# Design review: a minibinder against a Planctomycetia carbonic anhydrase

Target, carbonic anhydrase from Planctomycetia: MIPSPPHAPLHNILLLSCMDLRLLDEIVAFMDLIGMTNRYDHVILAGAALGASYDGLPHWGQTFWDHIDIARDLHDIREVYILEHRQCGAYRKLLGLSFGDHDETEALAHAEVVSRLKSQIQVRHPDLGVRAFLMDLFGGVTELAI

Starting binder: DDSDLTPEQQEALRAQQELEALYRRFAARRGGITEADEAEVKRKLRRIFRAYLPGMPKDPDDDN

Modelled complex:
Amino acid sequence: MIPSPPHAPLHNILLLSCMDLRLLDEIVAFMDLIGMTNRYDHVILAGAALGASYDGLPHWGQTFWDHIDIARDLHDIREVYILEHRQCGAYRKLLGLSFGDHDETEALAHAEVVSRLKSQIQVRHPDLGVRAFLMDLFGGVTELAI
Amino acid sequence: DDSDLTPEQQEALRAQQELEALYRRFAARRGGITEADEAEVKRKLRRIFRAYLPGMPKDPDDDN
């Protein structure tokens, strides 16, 4: 039996993920698998954490922050989940950065961007938890250490 | 093209070139990347990200 957080009330979360059309069904399947069916508000930005953080498009970041405020007010969210994915075109498009077959470097890049966003979330909302994940193109998911 | 870039963006371009050189070194090795390789990759990624993700606290690893 896996120990879990306190048998929580049905607290909700906000999910940030990428717009990539290859993975929308896999994202839903992952959230169902971890017991979060109908338990998350969903913000979708190209590049997920990168889209929320990129200074060339500050209105994307502001949209993310506004949605956190609304989700807290309406749904009492207690955590933000950041779901990154491999072979994300936003990294090439916004940063000129590609990883080829270098899966470890790719995971490090996503972890670094997510860690920066996590810090900003915690400054603005010190009481929100943050978890992050990396999905491959087959729907396999690992949790990122942040 | 460099003339239109901030100093941080110019540094990011250099870091991207260095990262591509690291990829060629990694391809010549069996197994995954080492802890020292990770540190090098993280330093170069941070130089890239600093140009495009401003407002972050100082990174204590910048001196390494």
């Amino acid at each position: 039996m896996i120990p879990s957080p306190p048998h929580a009330p049905l607290h909700n979360i906000l999910l940030l993920s990428c717009m990539d059309l290859r993975l929308l069904d896999e994202i839903v399947a992952f959230m169902d698998l971890i017991g979060m069916t109908n338990r998350y508000d969903h913000v979708i930005l190209a590049g997920a954490a990168l889209g929320a953080s990129y200074d060339g498009l500050p209105h994307w970041g502001q949209t993310f922050w506004d949605h956190i405020d609304i989700a807290r007010d309406l749904h009492d969210i207690r955590e933000v989940y950041i779901l990154e994915h491999r072979q994300c075109g936003a990294y090439r498009k916004l940063l000129g950065l590609s990883f080829g077959d270098h899966d470890e470097t790719e995971a490090l890049a996503h972890a670094e961007v997510v860690s920066r966003l996590k810090s900003q979330i915690q400054v603005r909302h010190p009481d929100l938890g943050v978890r992050a994940f990396l999905m491959d193109l087959f729907g396999g998911v690992t949790e990122l250490a942040i | 093209d460099d003339s239109d870039l901030t100093p941080e963006q110019q540094e990011a371009l250099r870091a991207q070139q260095e990262l591509e050189a690291l990829y060629r070194r990694f391809a010549a090795r069996r197994g995954g990347i080492t802890e020292a390789d990770e540190a090098e990759v993280k330093r170069k990624l941070r130089r890239i990200f600093r140009a495009y993700l401003p407002g972050m606290p100082k990174d204590p690893d910048d001196d390494n």

All structures and binding effects here are model predictions, and experiments might show something different.

## Helix 2 and the loop after it

Against the starting binder, which was the first working design, the Y52D/L53A mutant likely lost on binding. Binder Y52, at the end of helix 2, had rested against target Y54 and L95 and made a backbone hydrogen bond with D55. Binder L53, in the following loop, had covered target S53, V113 and R116. The mutant could not be placed reliably, perhaps because both changes stripped away nonpolar surface.

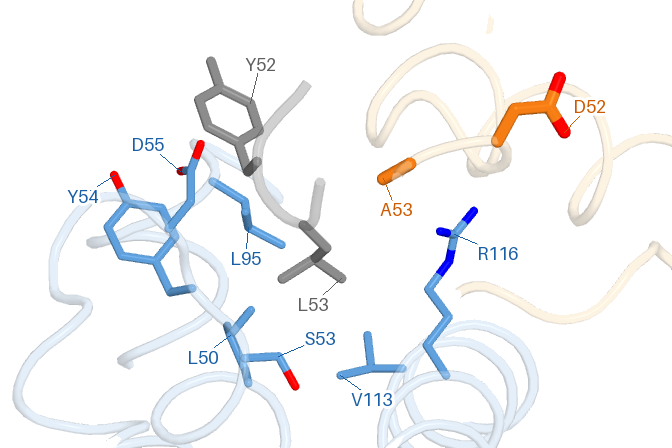
Y52D and L53A laid onto the earlier pose near target Y54, L95 and V113, with old side chains in gray, new ones in orange and target residues in blue. In every panel, a dashed line is a polar contact in that particular model; the discussion ignores those that don't recur across predictions.

With F26E and L53F in place, the binder was predicted to underperform the working design. Binder F26, on helix 1, had only grazed target T105. A charge there, or a rigid ring replacing the leucine beside target V113, may have fitted poorly, but the pose was too uncertain to tell.

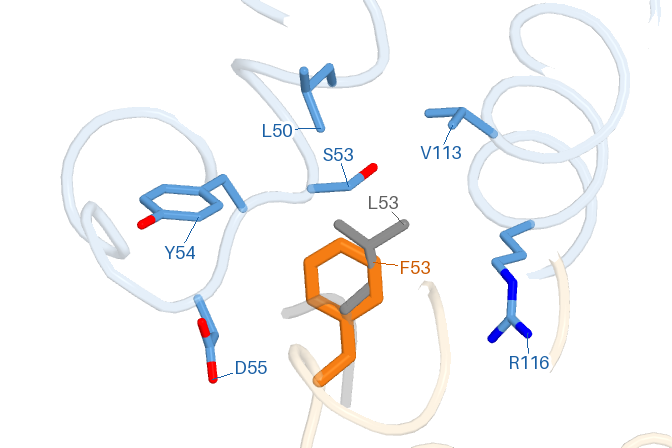
L53F laid onto the earlier pose, near target S53, V113 and R116.

The computed affinity of the L45E/R46K/A51V/M56N mutant came out behind the working design. On helix 2, binder L45 had lain against target L108 and A109, R46 had formed a salt bridge with E112, and A51 had brushed D55. In the loop, binder M56 had leaned on target R116. No dependable pose emerged, though an acid facing nonpolar residues, close to the target's own E112, was a plausible liability.

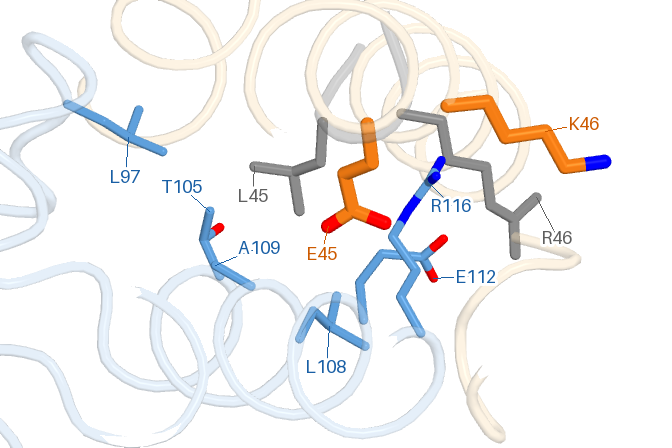
L45E and R46K laid onto the earlier pose, near target L108, A109 and E112.

## The surface around target H102 and E104

For G32S, predicted binding held steady. The binder's glycine, in the loop between its helices, had skimmed target E104, and serine found no lasting partner. The backbone hydrogen bond from binder I33 to E104 also disappeared, suggesting that it contributed little. The change was not kept.

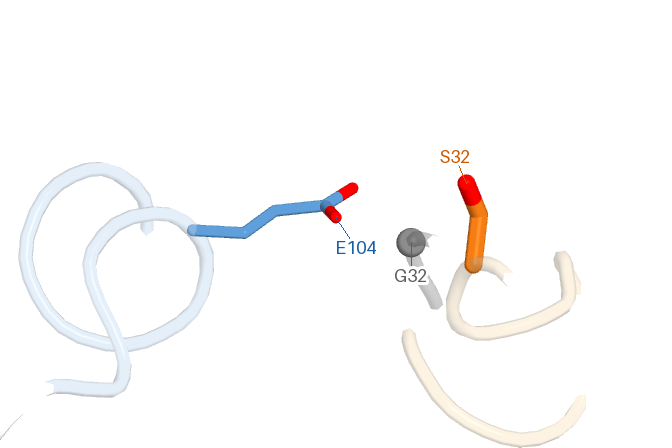
G32S beside target E104.

The complex with the Y23M mutant was predicted to bind far more tightly than the working design. On helix 1, the binder's tyrosine had hydrogen-bonded to the backbone of target S98 and touched H102 and T105. Methionine gave up that bond, kept the other contacts and reached target F99, while binder L19 replaced V41 against T105. A flexible, nonpolar side chain probably fitted this site better than a rigid ring with a hydroxyl. This mutant became the working design.

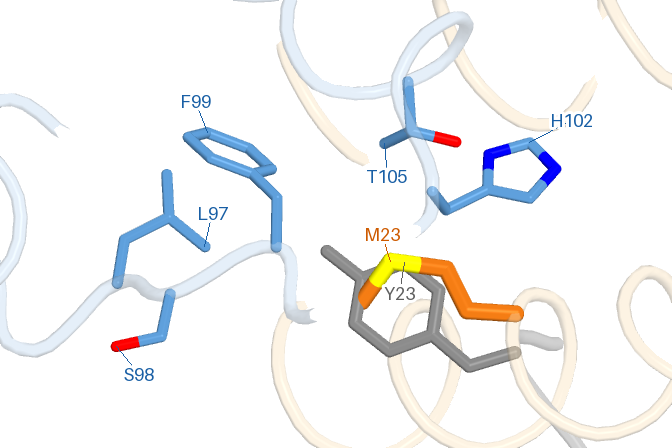
Y23M among target S98, F99, H102 and T105.

## Target L95 and its neighbours

Carrying F26R, F49H, Y52S and L53E, the binder formed a modelled interaction far weaker than that of the working design. Binder F26 had by now settled against target H102, and F49, on helix 2, had spanned Y91, L95, L97, A109, E112 and V113. Binder Y52 and L53 had extended that cover to target Y54 and S53. The mutant had no trustworthy pose, probably because polar or charged groups now faced a largely hydrophobic surface.

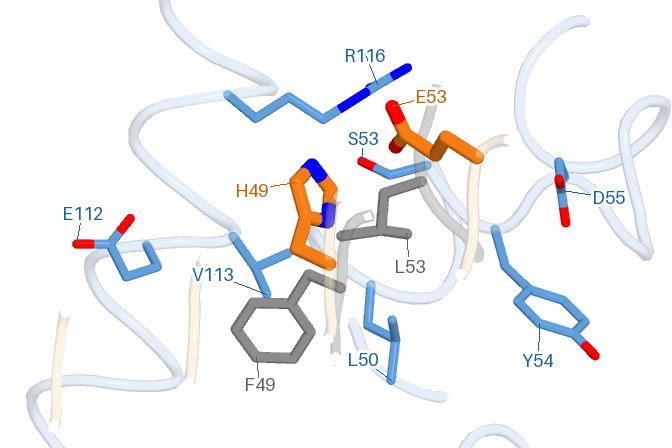
F49H and L53E laid onto the earlier pose, near target S53, E112, V113 and R116.

Against the working design, Q16R/G32P/E38K/F49L likely won on binding. On helix 1, binder R16 kept the glutamine's hydrogen bond to the backbone of target L95 and added contact with G96 and L97. On helix 2, binder K38 stayed against target L108 and formed a salt bridge with E104, where glutamate had offered a like charge. Binder L49 covered less than phenylalanine, retaining target L95, E112 and V113, and P32 made no stable contact. The longer arginine and the charge reversal were both plausible contributors, but neither was tested alone. All four changes were carried forward.

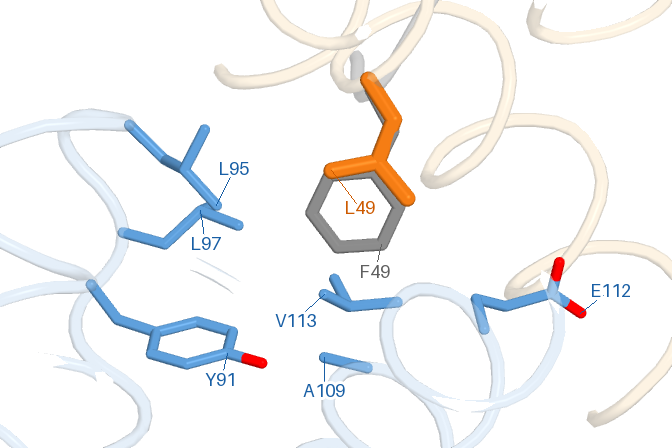
F49L among target Y91, L95, L97, A109, E112 and V113.

With I48F and P54A in place, the binder was predicted to fall far short of the working design. The ring at binder position 48, on helix 2, touched target L95 as well as the L97 that isoleucine had reached. In the loop, alanine lost the proline's contact with target D55 and its backbone hydrogen bond to R116. Binder Y52 gained a bond to the backbone of target L94 but lost the one with D55. Either the added bulk or a looser loop could have unseated this end of the binder.

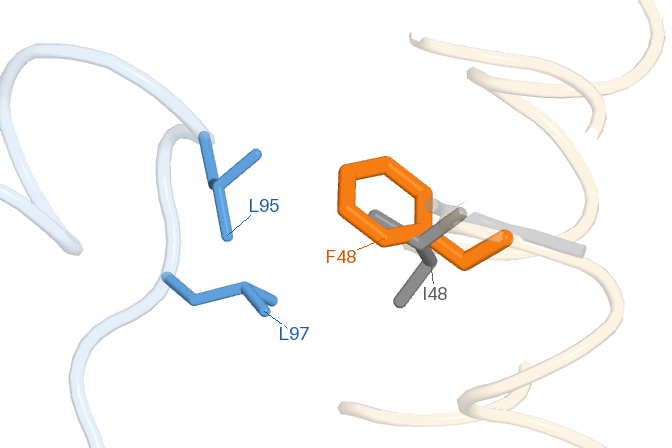
I48F beside target L95 and L97.

The computed affinity of the V41I mutant came out about even with the working design. Both side chains sat on helix 2 against target L108, and the extra carbon found no new partner. Valine stayed.

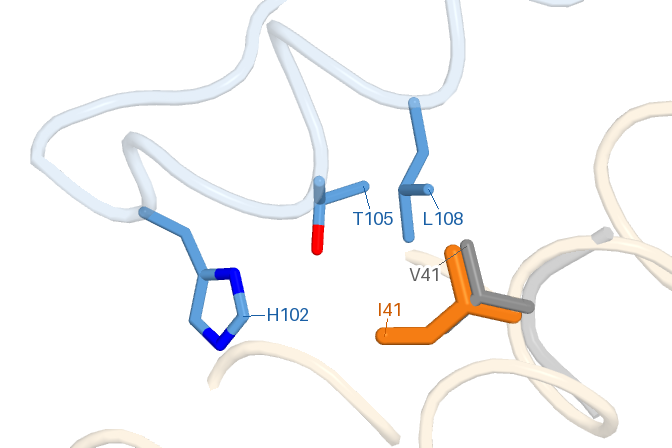
V41I near target H102, T105 and L108.

## Target F99 to L108

For M23G, predicted binding deteriorated sharply. The binder's methionine had lain against target F99, H102 and T105, and glycine retained none of those contacts. The site apparently needed filling, although glycine may also have destabilized helix 1.

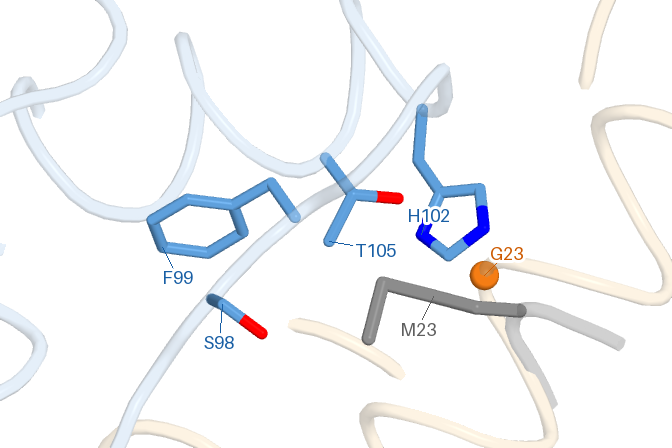
M23G near target F99, H102 and T105.

The complex with the E8D/I33L mutant was predicted to bind more tightly than the working design. Binder position 8, on helix 1, stayed clear of the target with either acid. In the loop, binder L33 kept the contact with target E104 and restored the backbone hydrogen bond to it, while K38 lost its salt bridge. These contacts did not fully explain the gain, since that hydrogen bond had seemed dispensable in G32S. Both changes entered the working design.

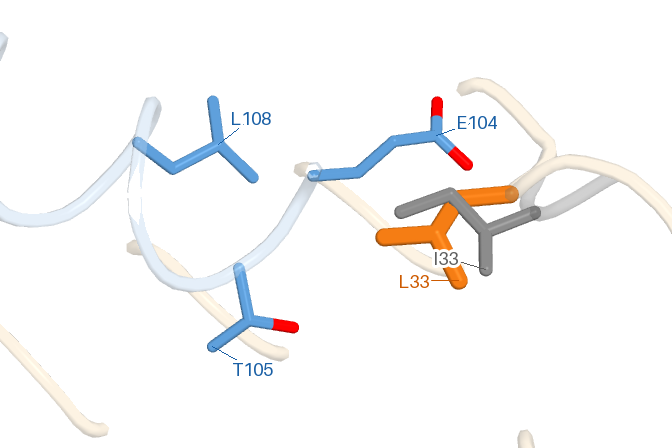
I33L near target E104, T105 and L108.

## Target E112 and R116

Carrying Q17P and M56I, the binder formed a modelled interaction weaker than that of the working design. Binder position 17 had no stable partner before or after, and I56 met target R116 as methionine had. However, binder R16 lost target L97, L45 lost E112, and P54 lost D55. Proline cannot donate a helical backbone hydrogen bond, so it may have distorted helix 1 next to R16.

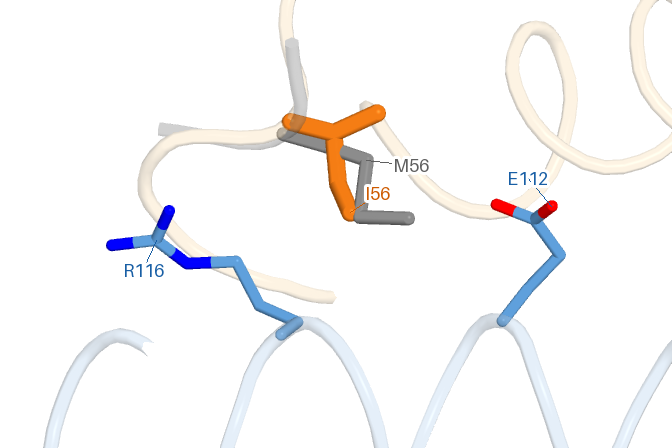
M56I, from the Q17P/M56I mutant, near target E112 and R116.

Against the working design, F26L/M56I likely tied on binding. Binder position 26 no longer engaged the target with either side chain, and I56 again lay against target R116, although L53 slipped off it. Isoleucine thus seemed tolerated, pointing to the proline as the likelier problem in the previous mutant. Neither change was adopted.

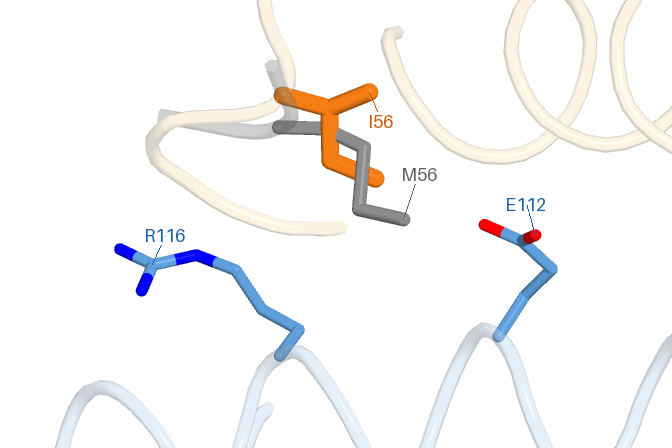
M56I, from the F26L/M56I mutant, near target E112 and R116.

With R16K, K38E, I48A and P54H in place, the binder was predicted to underperform the working design by a wide margin. Binder K16 kept only target G96, losing L97 and the hydrogen bond to L95, and A48 no longer reached L97. Binder E38 still touched target L108 but put an acid back near E104. Binder H54 traded the bond with target R116 for hydrogen bonds to S53, D55 and Q120. These exposed polar contacts probably could not offset the losses elsewhere.

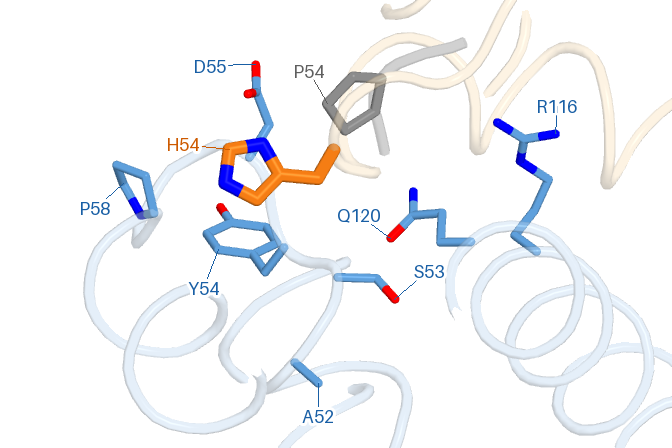
P54H among target S53, D55, R116 and Q120.

The computed affinity of the K42V mutant came out level with the working design. On helix 2, the binder's lysine had only skirted target L108 and E112. Valine settled against E112 as binder L45 lost that contact, apparently an even exchange. Lysine was retained.

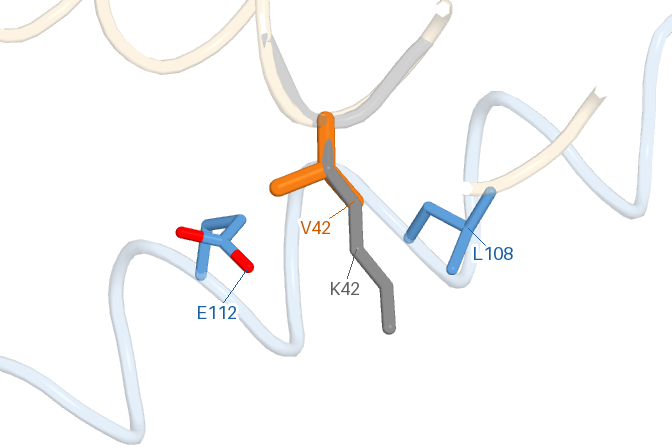
K42V beside target L108 and E112.

## The target's G96 and S53 regions

For L19S/M23S/L45I/L49M, predicted binding deteriorated greatly. Binder S19, replacing a marginal leucine on helix 1, hydrogen-bonded to the backbone of target L95. Binder S23 bonded to the backbone of target G96 and S98 but left H102 and T105. On helix 2, binder I45 exchanged target L108 for L97, and M49 exchanged L95 for R116. New hydrogen bonds again accompanied a worse prediction, perhaps because they merely replaced bonds to water while nonpolar cover was lost.

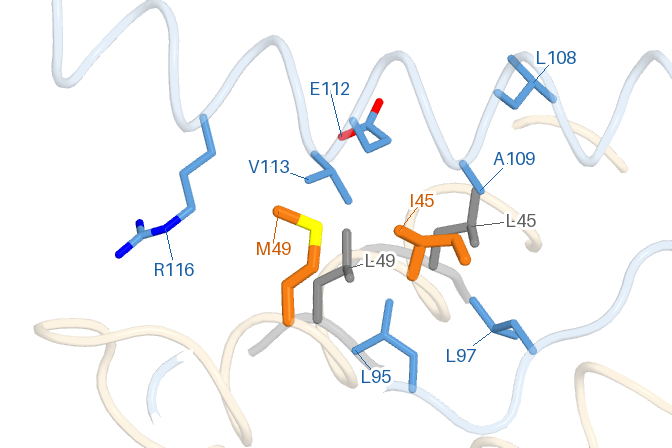
L45I and L49M near target L95, L97, L108, E112 and R116.

The complex with the L53F/M56L mutant was predicted to bind less tightly than the working design. Binder F53 kept target S53 and reached L50 but abandoned V113 and R116, while P54 lost its hydrogen bond to R116. Binder L56 preserved the methionine's contact with R116, so the ring was the likelier cause, consistent with the earlier F26E/L53F mutant.

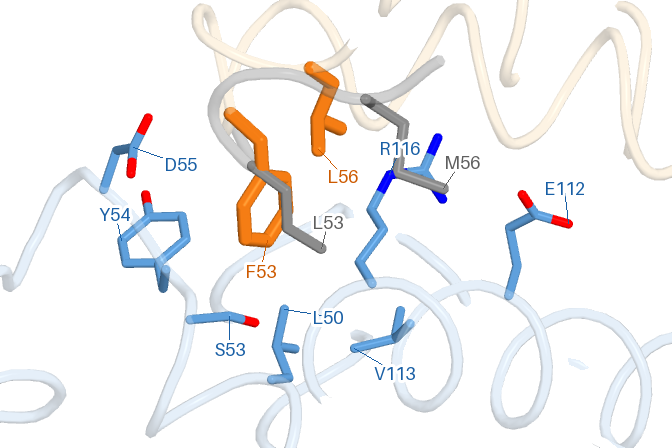
L53F and M56L near target L50, S53, V113 and R116.

Carrying E20A, the binder formed a modelled interaction weaker than that of the working design. The binder's glutamate, on helix 1, had made only glancing contact with target G96, and alanine made none. Binder M23 also lost target H102, and I48 lost L97. The direct contact was too slight to explain the result, so the effect may have been indirect.

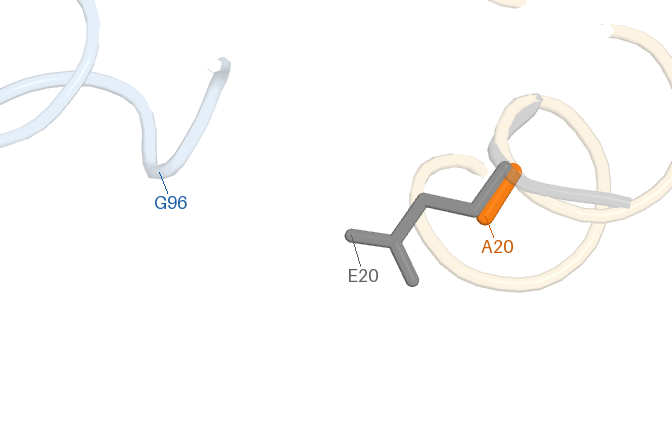
E20A beside target G96.

Against the working design, L19I/V41G/I48L/L53Q likely lost heavily on binding. Binder I19 and L48 both touched target L97, but G41 nearly lost L108, and Q53 left S53, V113 and R116 for D55. Binder Y52 and P54 also lost their hold on target D55. A polar residue at 53 and a helix-weakening glycine at 41 were the most plausible causes, though neither was isolated.

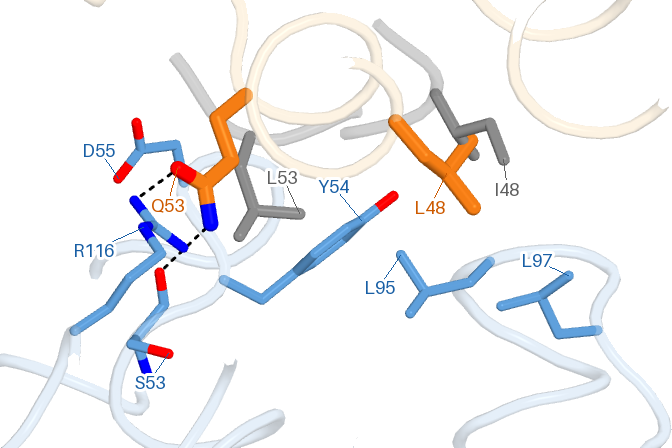
L53Q and I48L near target S53, D55, L97 and R116, with the old binder laid onto the new pose.

## What this target wants from a binder

The best design was the E8D/I33L mutant, which also carried Q16R, Y23M, G32P, E38K and F49L. It had a confidently modelled interface and was predicted to bind far better than the starting binder.

Final binder: DDSDLTPDQQEALRARQELEALMRRFAARRGPLTEADKAEVKRKLRRILRAYLPGMPKDPDDDN

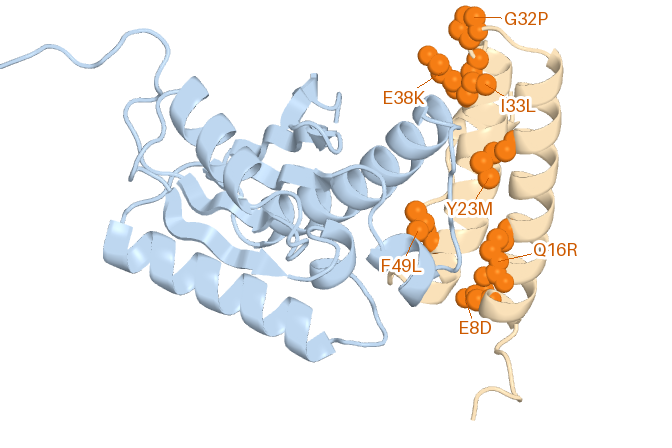
The final complex, with the target in pale blue, the binder in pale orange and side chains that differ from the start as orange spheres.

The predictions favored a flexible, nonpolar side chain at binder position 23, against target H102 and T105, and methionine there was the only gain traced to a single change. They also favored an aliphatic face made of binder V41, L45, I48 and L49, covering target L95, L97, L108, A109 and V113. Beyond it, the favored arrangement had binder Y52 against target Y54 and L95, leucine at 53 against V113, proline at 54 beside D55, and methionine or isoleucine at 56 against R116.

Around that core, the best design placed binder R16 at the backbone of target L95, L33 at E104, K38 at L108 and R46 in a salt bridge with E112. Support for these residues came from combined changes, whereas keeping binder E20 was supported by a single change. Binder positions 32, 41 and 42 tolerated the single substitutions tried, without predicted gain.

The predictions argued against emptying position 23, putting polar or charged groups on the nonpolar face, replacing L53 or P54, and adding proline or glycine within the helices, although most of those changes were tested only in combination. Extra hydrogen bonds did not rescue the predicted binding of mutants that gave up nonpolar contact.